The target is a PRD domain-containing protein from Propionispira, possibly a single domain of it, and the binder is a 118-residue nanobody.

Target sequence: MKTKVLQQILRDASLDAEGNVLLKKTLDDIEEILIDTRNCIPDERYLAVGHHMAEVIKRAQRGEVLAKIDQDTEDQIEGSYKEKSRNILTSLKSLGDTTTSSSEIILLAIHLQCASNGF

Starting nanobody: QVQLVETGGGLVQPGGSLKLSCAASGSTLAFFATGWYRQAPGKQRELVATMSAVNRPNSEDSVKGRFTISRDNAKNTVYLQMNSLKPEDTAVYYCNAREYGSEIKDYWGQGTQVTVSS

In silico complex, binder last:
Amino acid sequence: MKTKVLQQILRDASLDAEGNVLLKKTLDDIEEILIDTRNCIPDERYLAVGHHMAEVIKRAQRGEVLAKIDQDTEDQIEGSYKEKSRNILTSLKSLGDTTTSSSEIILLAIHLQCASNGF
Amino acid sequence: QVQLVETGGGLVQPGGSLKLSCAASGSTLAFFATGWYRQAPGKQRELVATMSAVNRPNSEDSVKGRFTISRDNAKNTVYLQMNSLKPEDTAVYYCNAREYGSEIKDYWGQGTQVTVSS
């Protein structure tokens, strides 16, 4: 992870100490997933994914849940990205079971698939 | 919140082309599902084209081959390229963005008029 991009994500997120540790860990995992892409990943893409991960952590800390995502949207997500998303979110289970809800898995998978395809 | 502003409408002859723009502010559209809808006088608003949250475009059968949705992430803008325009394409065109969150939220622009007249 580029140091300046990580510091920007941490500043924008304004998480507590536990949240920052979890955010850094999940961003390391996400970077490993994205390193195999044929695309150079621009800073704004890392920022978007990092901001999303910060929101995942905030929702979990607040006990907030996502609305159900429609089947048509879910059907457009490749299974490999759902699996990668599930693995990342499982590392946040210390914050509660909502981190691995279907909607959390789908929404993070959207971010991973978009980033891997250069969007 | 998210604000959407459509531009690019106008008067055009049958067979002509227009490109509509939907500029967003307040948030990036990169992970939203977006779409173009239209409403002719006395009719219900109908879907014209979609750009899914994973950047898969689709045009409805009535405009397939003539209208193409696209997105420019750097400008935070969604476009509708309309070619081979027909009088039946006359309508107010609306941009929609769907945000996934604790609630599913739909944002709408104010619309831009497209008139196809000989």
């Amino acid at each position: 992870m580029k140091t300046k991009v990580l510091q920007q994500i941490l500043r924008d997120a304004s998480l507590d100490a536990e949240g920052n540790v979890l955010l850094k860990k999940t961003l390391d995992d996400i970077e490993e997933i994205l390193i195999d892409t044929r695309n150079c990943i621009p800073d704004e893409r890392y920022l978007a994914v990092g901001h999303h991960m910060a929101e995942v952590i905030k929702r979990a800390q607040r006990g907030e849940v996502l609305a159900k995502i429609d089947q048509d949207t879910e059907d457009q997500i490749e299974g490999s990205y759902k699996e990668k998303s599930r693995n990342i979110l499982t590392s946040l289970k210390s914050l509660g079971d909502t981190t691995t809800s279907s909607s959390e898995i789908i929404l993070l998978a959207i971010h991973l698939q978009c980033a891997s395809n250069g969007f | 919140q998210v604000q959407l502003v459509e531009t690019g409408g106008g008067l055009v002859q049958p067979g002509g082309s227009l490109k509509l723009s939907c500029a967003a502010s307040g948030s990036t559209l990169a992970f939203f599902a977006t779409g173009w809808y239209r409403q002719a006088p006395g009719k219900q608003r109908e879907l014209v084209a979609t750009m899914s949250a994973v950047n898969r475009p689709n045009s409805e059968d009535s405009v397939k081959g003539r209208f193409t949705i696209s997105r420019d992430n750097a400008k935070n803008t969604v476009y509708l390229q309309m070619n081979s325009l027909k009088p039946e394409d006359t309508a107010v065109y609306y941009c929609n963005a769907r945000e996934y969150g604790s609630e599913i939220k739909d944002y709408w622009g104010q619309g831009t008029q497209v008139t196809v007249s000989s």

The site is mostly helical. It combines hydrophobic target residues (L107, I110, C114) with polar and charged ones (E44, R45, H52, E55, R59, T73, Q76, H111), and target loops add I69, D70, I77 and F119. Numbering runs sequentially along each chain, without an antibody scheme.

All structures and effects here are computed, by comparing predicted interfaces, and none is measured. Every edit is made in the binder and judged against the parent, the best design so far.

## Trial 1: all three loops

What does F31I/V54F/S102T do to the starting design?

It is predicted to stabilize the complex, and the variant becomes the parent. In CDR2, valine 54 reaches the target's Q76 and I110, while the larger phenylalanine also covers I77, Q113 and C114. In CDR1, position 31 trades the target's A48 for I110, keeping H111 and C114. In CDR3, a marginal serine becomes a threonine that rests against the target's E55 and hydrogen-bonds to R59 through its backbone.

The binder also moves, letting go of the target's A67 and forming a salt bridge from its own R98 to the target's D70. Better hydrophobic coverage is a plausible benefit, but no single edit can be credited.

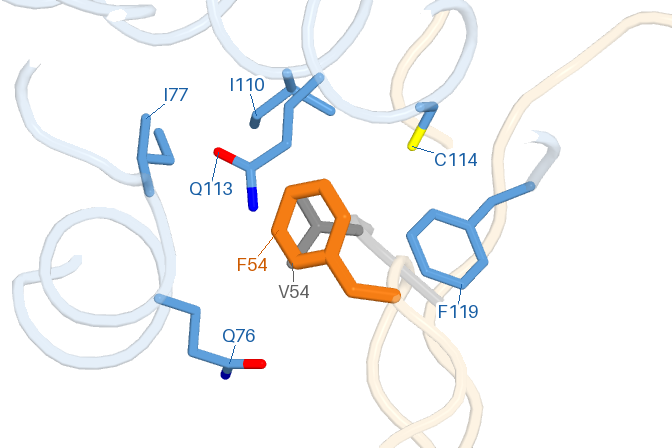
V54F beside the target's Q76, I77, I110, Q113, C114 and F119, with the old side chain gray, the new one orange and target residues blue. Each close-up shows one of several predicted models, with close polar atoms joined by dashes; the text goes by what most predictions agree on, which may be fewer bonds.

## Trial 2: position 101

How does G101A affect binding?

Predicted stability is essentially unchanged, so the parent stays. This CDR3 glycine hydrogen-bonds to the target's H52 and H111 through its backbone, and alanine does the same. The added methyl group appears to fit without contributing anything.

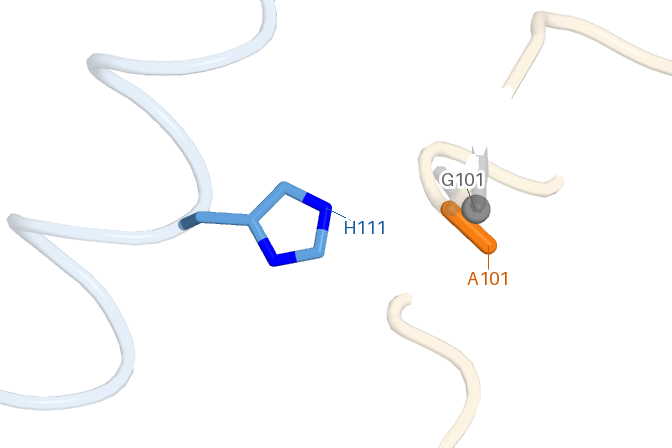
G101A beside the target's H111.

## Trial 3: CDR2 and CDR3

What follows from S52T/R56N/T102Q?

The prediction is a large destabilization, and the edits are dropped. In the parent, S52 hydrogen-bonds to the target's Q76, R56 grazes that residue, and T102 meets the target's E55 and R59. The variant cannot be placed reliably, so its contacts are unknown. Branching at 52 or extra length at 102 might disturb the fit, but the causes cannot be separated.

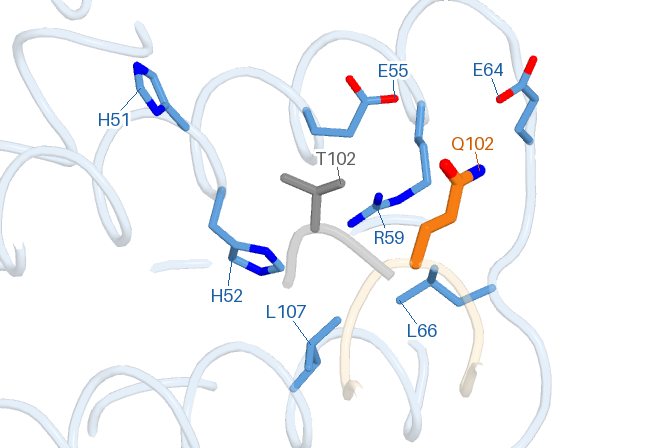
T102Q laid onto the parent's pose, near the target's H52, E55 and R59.

## Trial 4: position 102

How does the parent respond to T102D?

The edit is predicted to destabilize the complex and is not kept. Aspartate forms a salt bridge with the target's R59, but it also sits close to the negatively charged E55. Next door, the binder's G101 loses its hydrogen bond to the target's H111. Repulsion and the lost bond probably outweigh the new attraction, a risk that neutral threonine avoids.

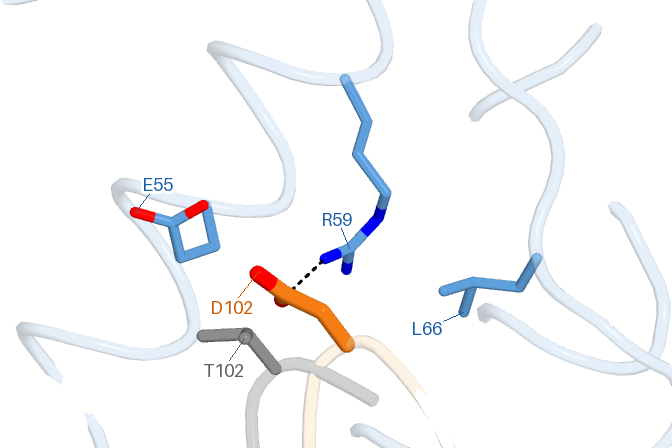
T102D near the target's E55, R59 and L66, with the parent laid onto the new pose.

## Trial 5: positions 54, 100 and 103

What is the effect of F54L/Y100L/E103G?

A less stable complex is predicted, so the parent stands. Leucine 54 keeps most of the phenylalanine's partners but misses the target's C114. Tyrosine 100 hydrogen-bonds to the target's T73 and lies against T73, L107 and I110, whereas leucine retains only L107. Position 103 is peripheral before and after.

The binder repositions, and its G101 exchanges bonds to the target's H52 and H111 for one to A67. Losing the aromatic rings is a likely cause, though neither is tested alone here.

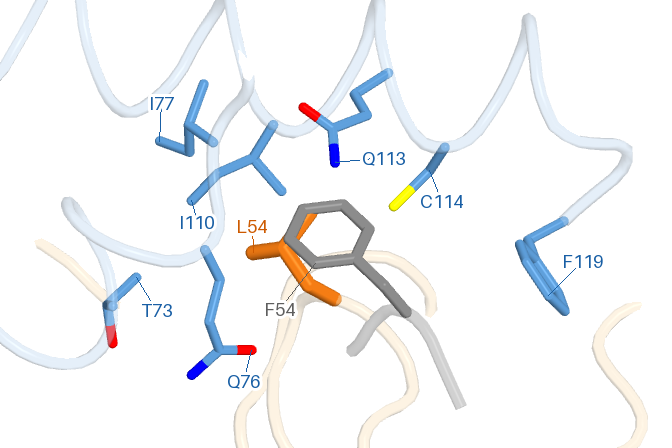
F54L beside the target's Q76, I77, I110, Q113 and C114.

## Trial 6: positions 31, 54 and 103

How does I31Q/F54A/E103W fare?

It is predicted to destabilize the complex severely and is discarded. The parent's I31 and F54 both cover the target's I110 and C114, while E103 only brushes L66 and L107. No dependable binding arrangement emerges for the variant. Alanine removes the ring at 54, which could matter greatly, but glutamine or the bulky tryptophan may share the blame.

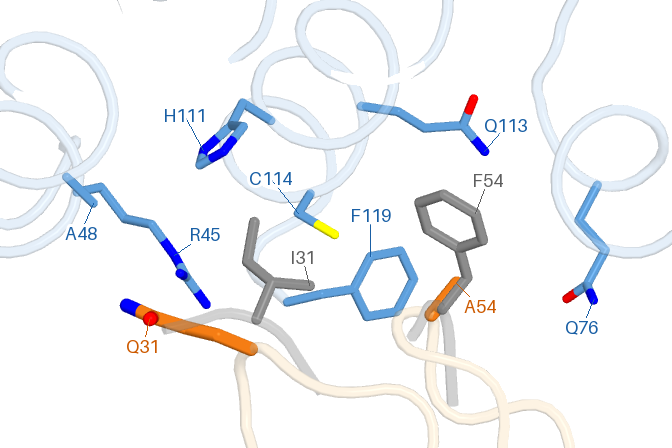
F54A and I31Q laid onto the parent's pose, near the target's R45, Q76, H111 and C114.

## Trial 7: positions 52, 100 and 101

What happens with S52D/Y100W/G101P?

Predicted stability falls sharply, and the parent is retained. The variant's placement is too uncertain to read, but each edit alters a hydrogen-bonding residue. Aspartate adds charge where S52 meets the target's Q76. Tryptophan lacks the hydroxyl that Y100 can offer the target's T73. Proline restricts the backbone and removes its NH where G101 meets the target's H52 and H111. Any of these could be responsible.

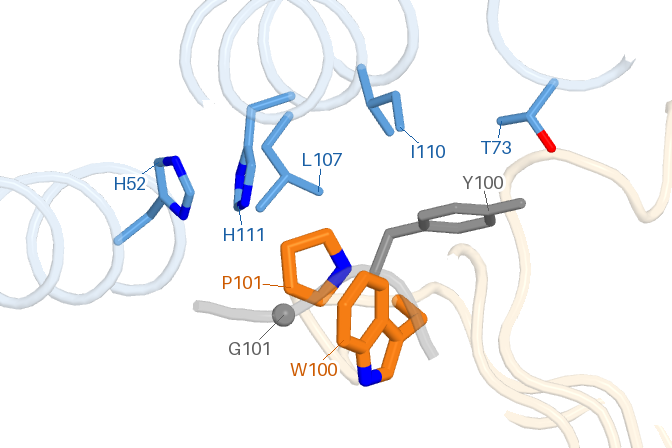
Y100W and G101P beside the target's H52, T73, L107, I110 and H111.

## Trial 8: position 54

What does F54P do on its own?

It is predicted to destabilize the complex, so phenylalanine stays. Proline still touches the target's Q76 and I77 but no longer reaches I110, Q113 or C114. The binder shifts toward its starting contacts with the target's A67, losing the salt bridge to D70 and the bond to H52. This suggests that the large ring helps set the whole pose, although proline's backbone constraint may contribute too.

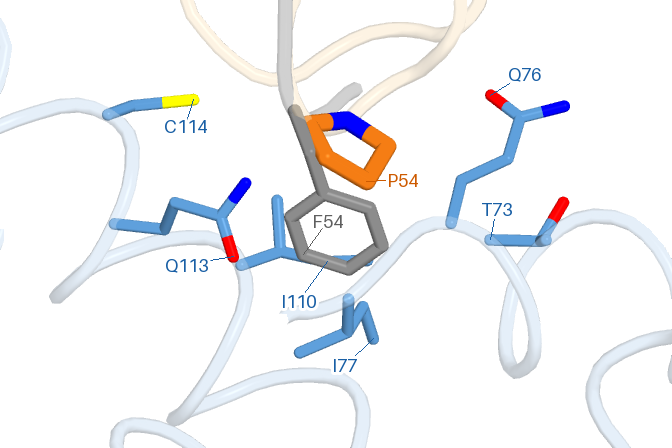
F54P near the target's Q76, I77, I110, Q113 and C114, with the parent laid onto the new pose.

## Trial 9: positions 31, 54 and 98

How does the complex respond to I31L/F54M/R98S?

It is predicted to be greatly destabilized, and none of the edits is kept. Leucine and methionine preserve hydrophobicity but change the shapes that face the target's I110 and C114. Serine cannot reproduce the salt bridge from CDR3's R98 to the target's D70. With no trustworthy model of the bound variant, the relative cost of shape and charge remains open.

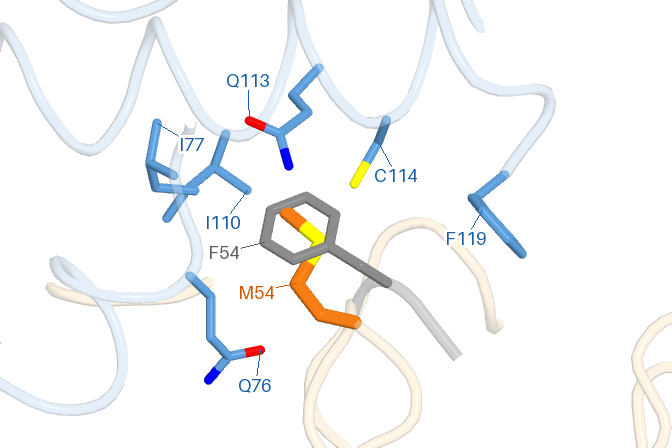
F54M beside the target's Q76, I77, I110, Q113, C114 and F119.

## Trial 10: position 29

What comes of L29K in CDR1?

Destabilization is predicted, and leucine is retained. Leucine leans on the target's E44, so a lysine might be expected to pair with that acid, yet it makes no lasting contact. The binder moves, and its I31 leaves the target's I110, H111 and C114. The binder's F32 picks up the target's T73 and I110, and its A53 reaches F119, apparently without making up the loss.

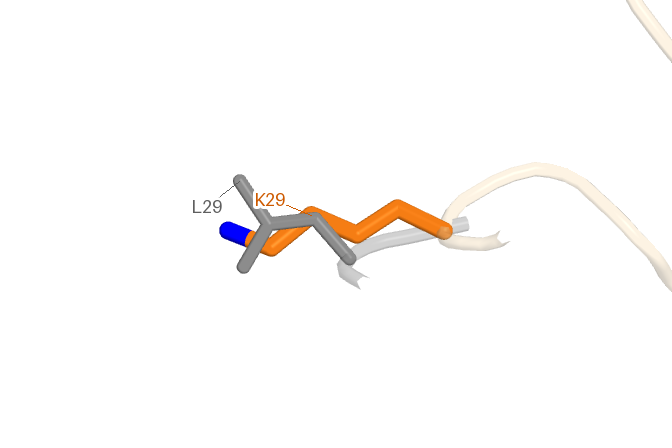
L29K with the parent laid onto the new pose and no target residue near enough to draw.

## Trial 11: position 29

And what about L29I?

This edit is predicted to leave stability about the same, and it is not carried forward. Isoleucine preserves the contact with the target's E44 and shows a backbone hydrogen bond to R45. Set beside lysine, it suggests that nonpolar character matters more here than exact branching.

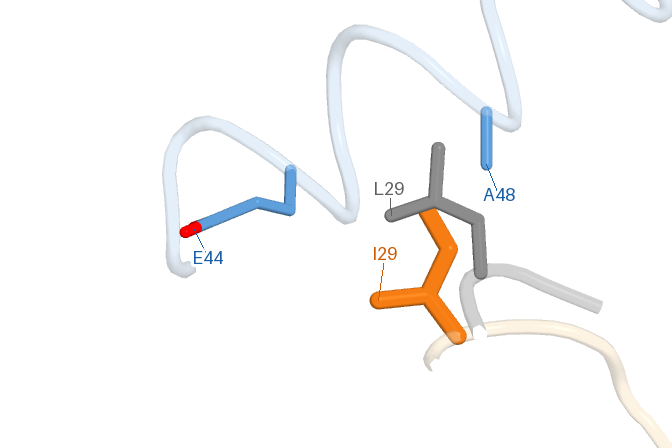
L29I beside the target's E44 and A48.

## Trial 12: position 104

What does I104M change?

It is predicted to destabilize the complex strongly and is set aside. This CDR3 isoleucine sits against the target's I69, while methionine finds no consistent partner. The pose changes: the binder's R98 loses the target's D70, and its Y100 slides from T73 and I110 toward I69. The compact, branched side chain may brace the loop in a way that flexible methionine cannot.

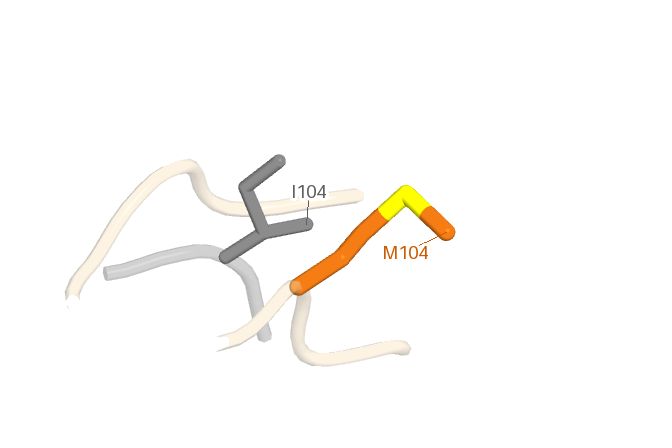
I104M with the parent laid onto the new pose and no target residue near enough to draw.

## Trial 13: positions 31, 54 and 102

How does I31R/F54S/T102V compare with the parent?

The complex is predicted to be far less stable, so the parent remains. No credible pose is found, leaving only chemistry to reason from. Arginine could bring positive charge near the target's R45, serine removes the ring covering I77 and I110, and valine removes a hydroxyl near E55. Their separate effects are unknown.

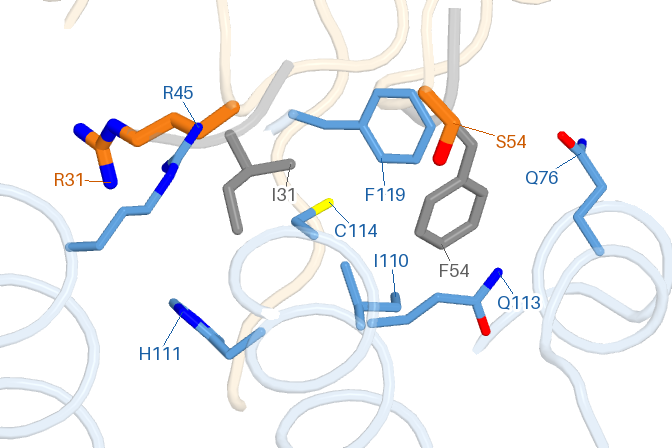
F54S and I31R laid onto the parent's pose, near the target's R45, I110, H111 and C114.

## Trial 14: position 53

What is the result of A53V in CDR2?

It is predicted to stabilize the complex, and this variant becomes the parent. Alanine only skims the target's C114 and F119, and valine extends that light contact to T73 and I110. It may fill a little space beside the binder's F54, though contacts this faint do not fully explain the gain.

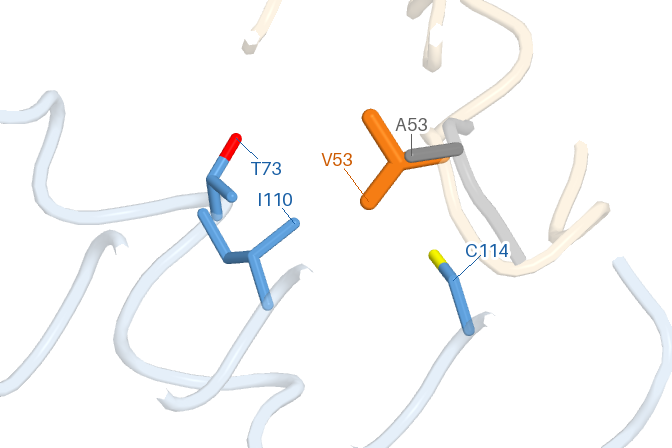
A53V beside the target's T73, I110 and C114.

## Trial 15: position 101

How does G101D affect this parent?

No appreciable change in stability is predicted, and glycine stays. Aspartate keeps the backbone bonds to the target's H52 and H111. The binder's F54 loses contact with the target's F119, and its Y100 loses a backbone bond to H111, at little apparent cost. As with alanine, position 101 seems to work mainly through its backbone.

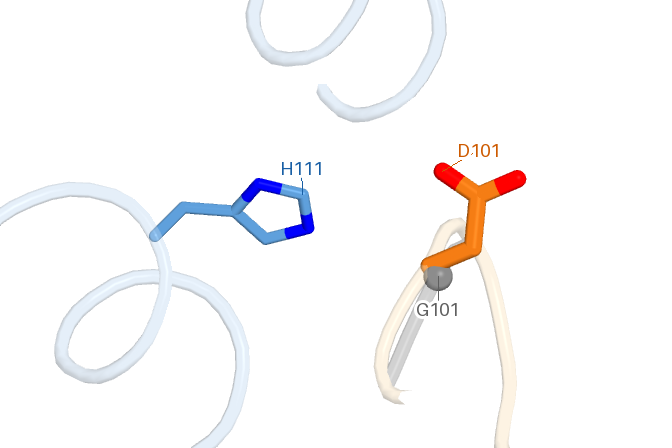
G101D beside the target's H111.

## Trial 16: position 102

What does T102E do?

It is predicted to destabilize the complex markedly and is dropped. Glutamate retains the contact with the target's E55 and the backbone bond to R59, but loses H52. Elsewhere, the binder's V53 settles against the target's I110 while its F54 leaves F119. These modest changes hardly account for so large an effect. An acid beside the target's E55 is the likely problem, consistent with T102D.

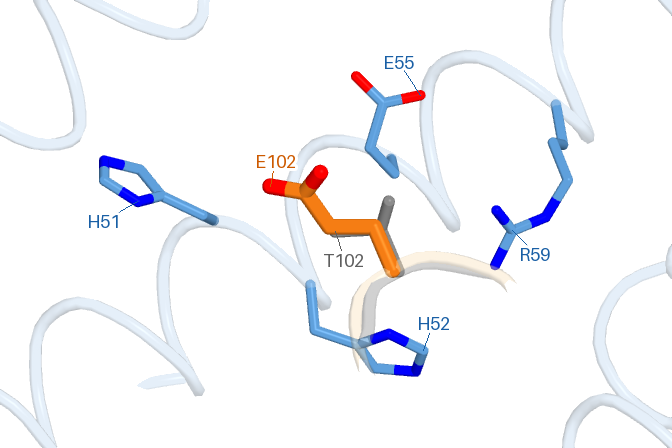
T102E beside the target's H51, H52, E55 and R59.

## Trial 17: position 29

How does L29M fare?

The predicted effect on stability is neutral, so leucine remains. Methionine keeps the contact with the target's E44 and the backbone bond to R45, and it also lies along P42 and R45. Extra contact at this edge evidently need not improve the prediction.

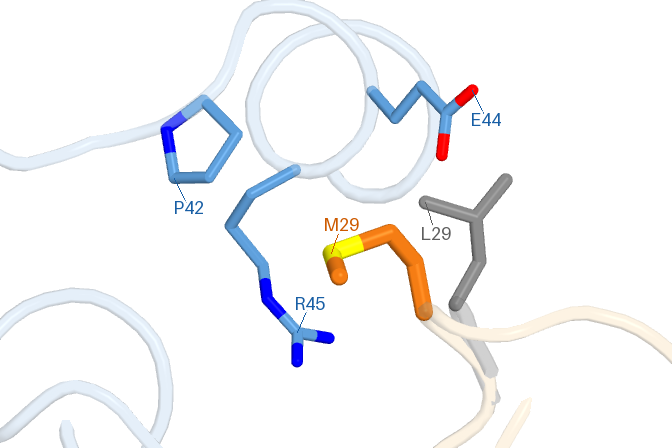
L29M beside the target's P42, E44 and R45.

## Trial 18: position 31

What follows from I31N?

The edit is predicted to stabilize the complex and is carried forward. Isoleucine offers the target's H111 and C114 only a nonpolar surface. Asparagine still touches C114, but now hydrogen-bonds to H111 and R45, while the binder's V53 closes onto the target's I110. A short amide can both donate and accept hydrogen bonds, which probably suits this polar border of the hydrophobic patch.

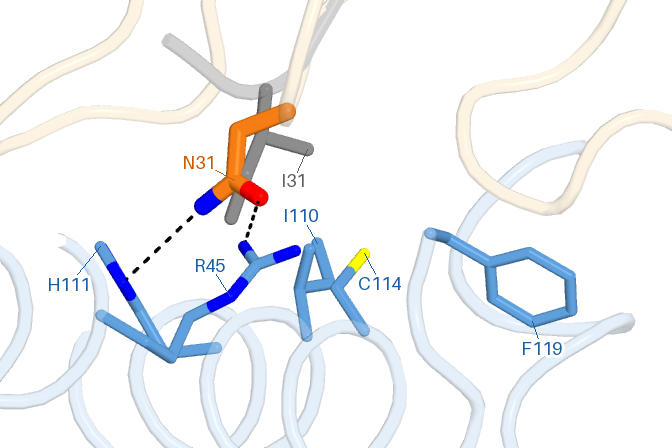
I31N beside the target's R45, I110, H111, C114 and F119.

## The resulting design

The best design overall carries F31N/A53V/V54F/S102T relative to the start. It is predicted to form a much more stable complex, with a confidently modelled interface.

Its sequence is: QVQLVETGGGLVQPGGSLKLSCAASGSTLANFATGWYRQAPGKQRELVATMSVFNRPNSEDSVKGRFTISRDNAKNTVYLQMNSLKPEDTAVYYCNAREYGTEIKDYWGQGTQVTVSS

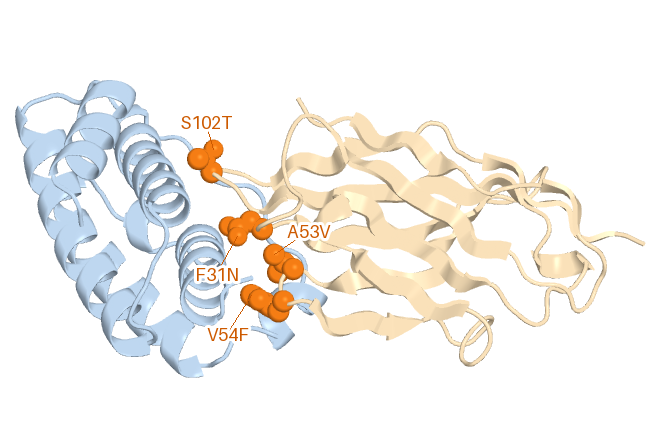
The whole final complex, with the target pale blue, the binder pale orange and the side chains that differ from the start as orange spheres.

## What this target wants

The predictions favor hydrophobic coverage of the target's I77, I110, C114 and F119, provided by a large aromatic ring at binder position 54 with valine beside it at 53. At the border, they favor asparagine at 31, bonding to the target's R45 and H111. The binder's S52 retains its hydrogen bond to the target's Q76, though it is never tested alone.

In CDR3, the favored pose has I104 against the target's I69, R98 paired with D70, and Y100 spanning L107 and I110 while bonding to D70 and T73. Evidence for editing R98 or Y100 comes only from combined edits. Position 102 suits a small, neutral threonine. Position 101 tolerates glycine, alanine or aspartate with its backbone bonds intact, and position 29 accepts leucine, isoleucine or methionine.

The predictions argue against acids at 102, lysine at 29, methionine at 104 and proline at 54. Every other replacement of F54 also fares worse, though always alongside other edits.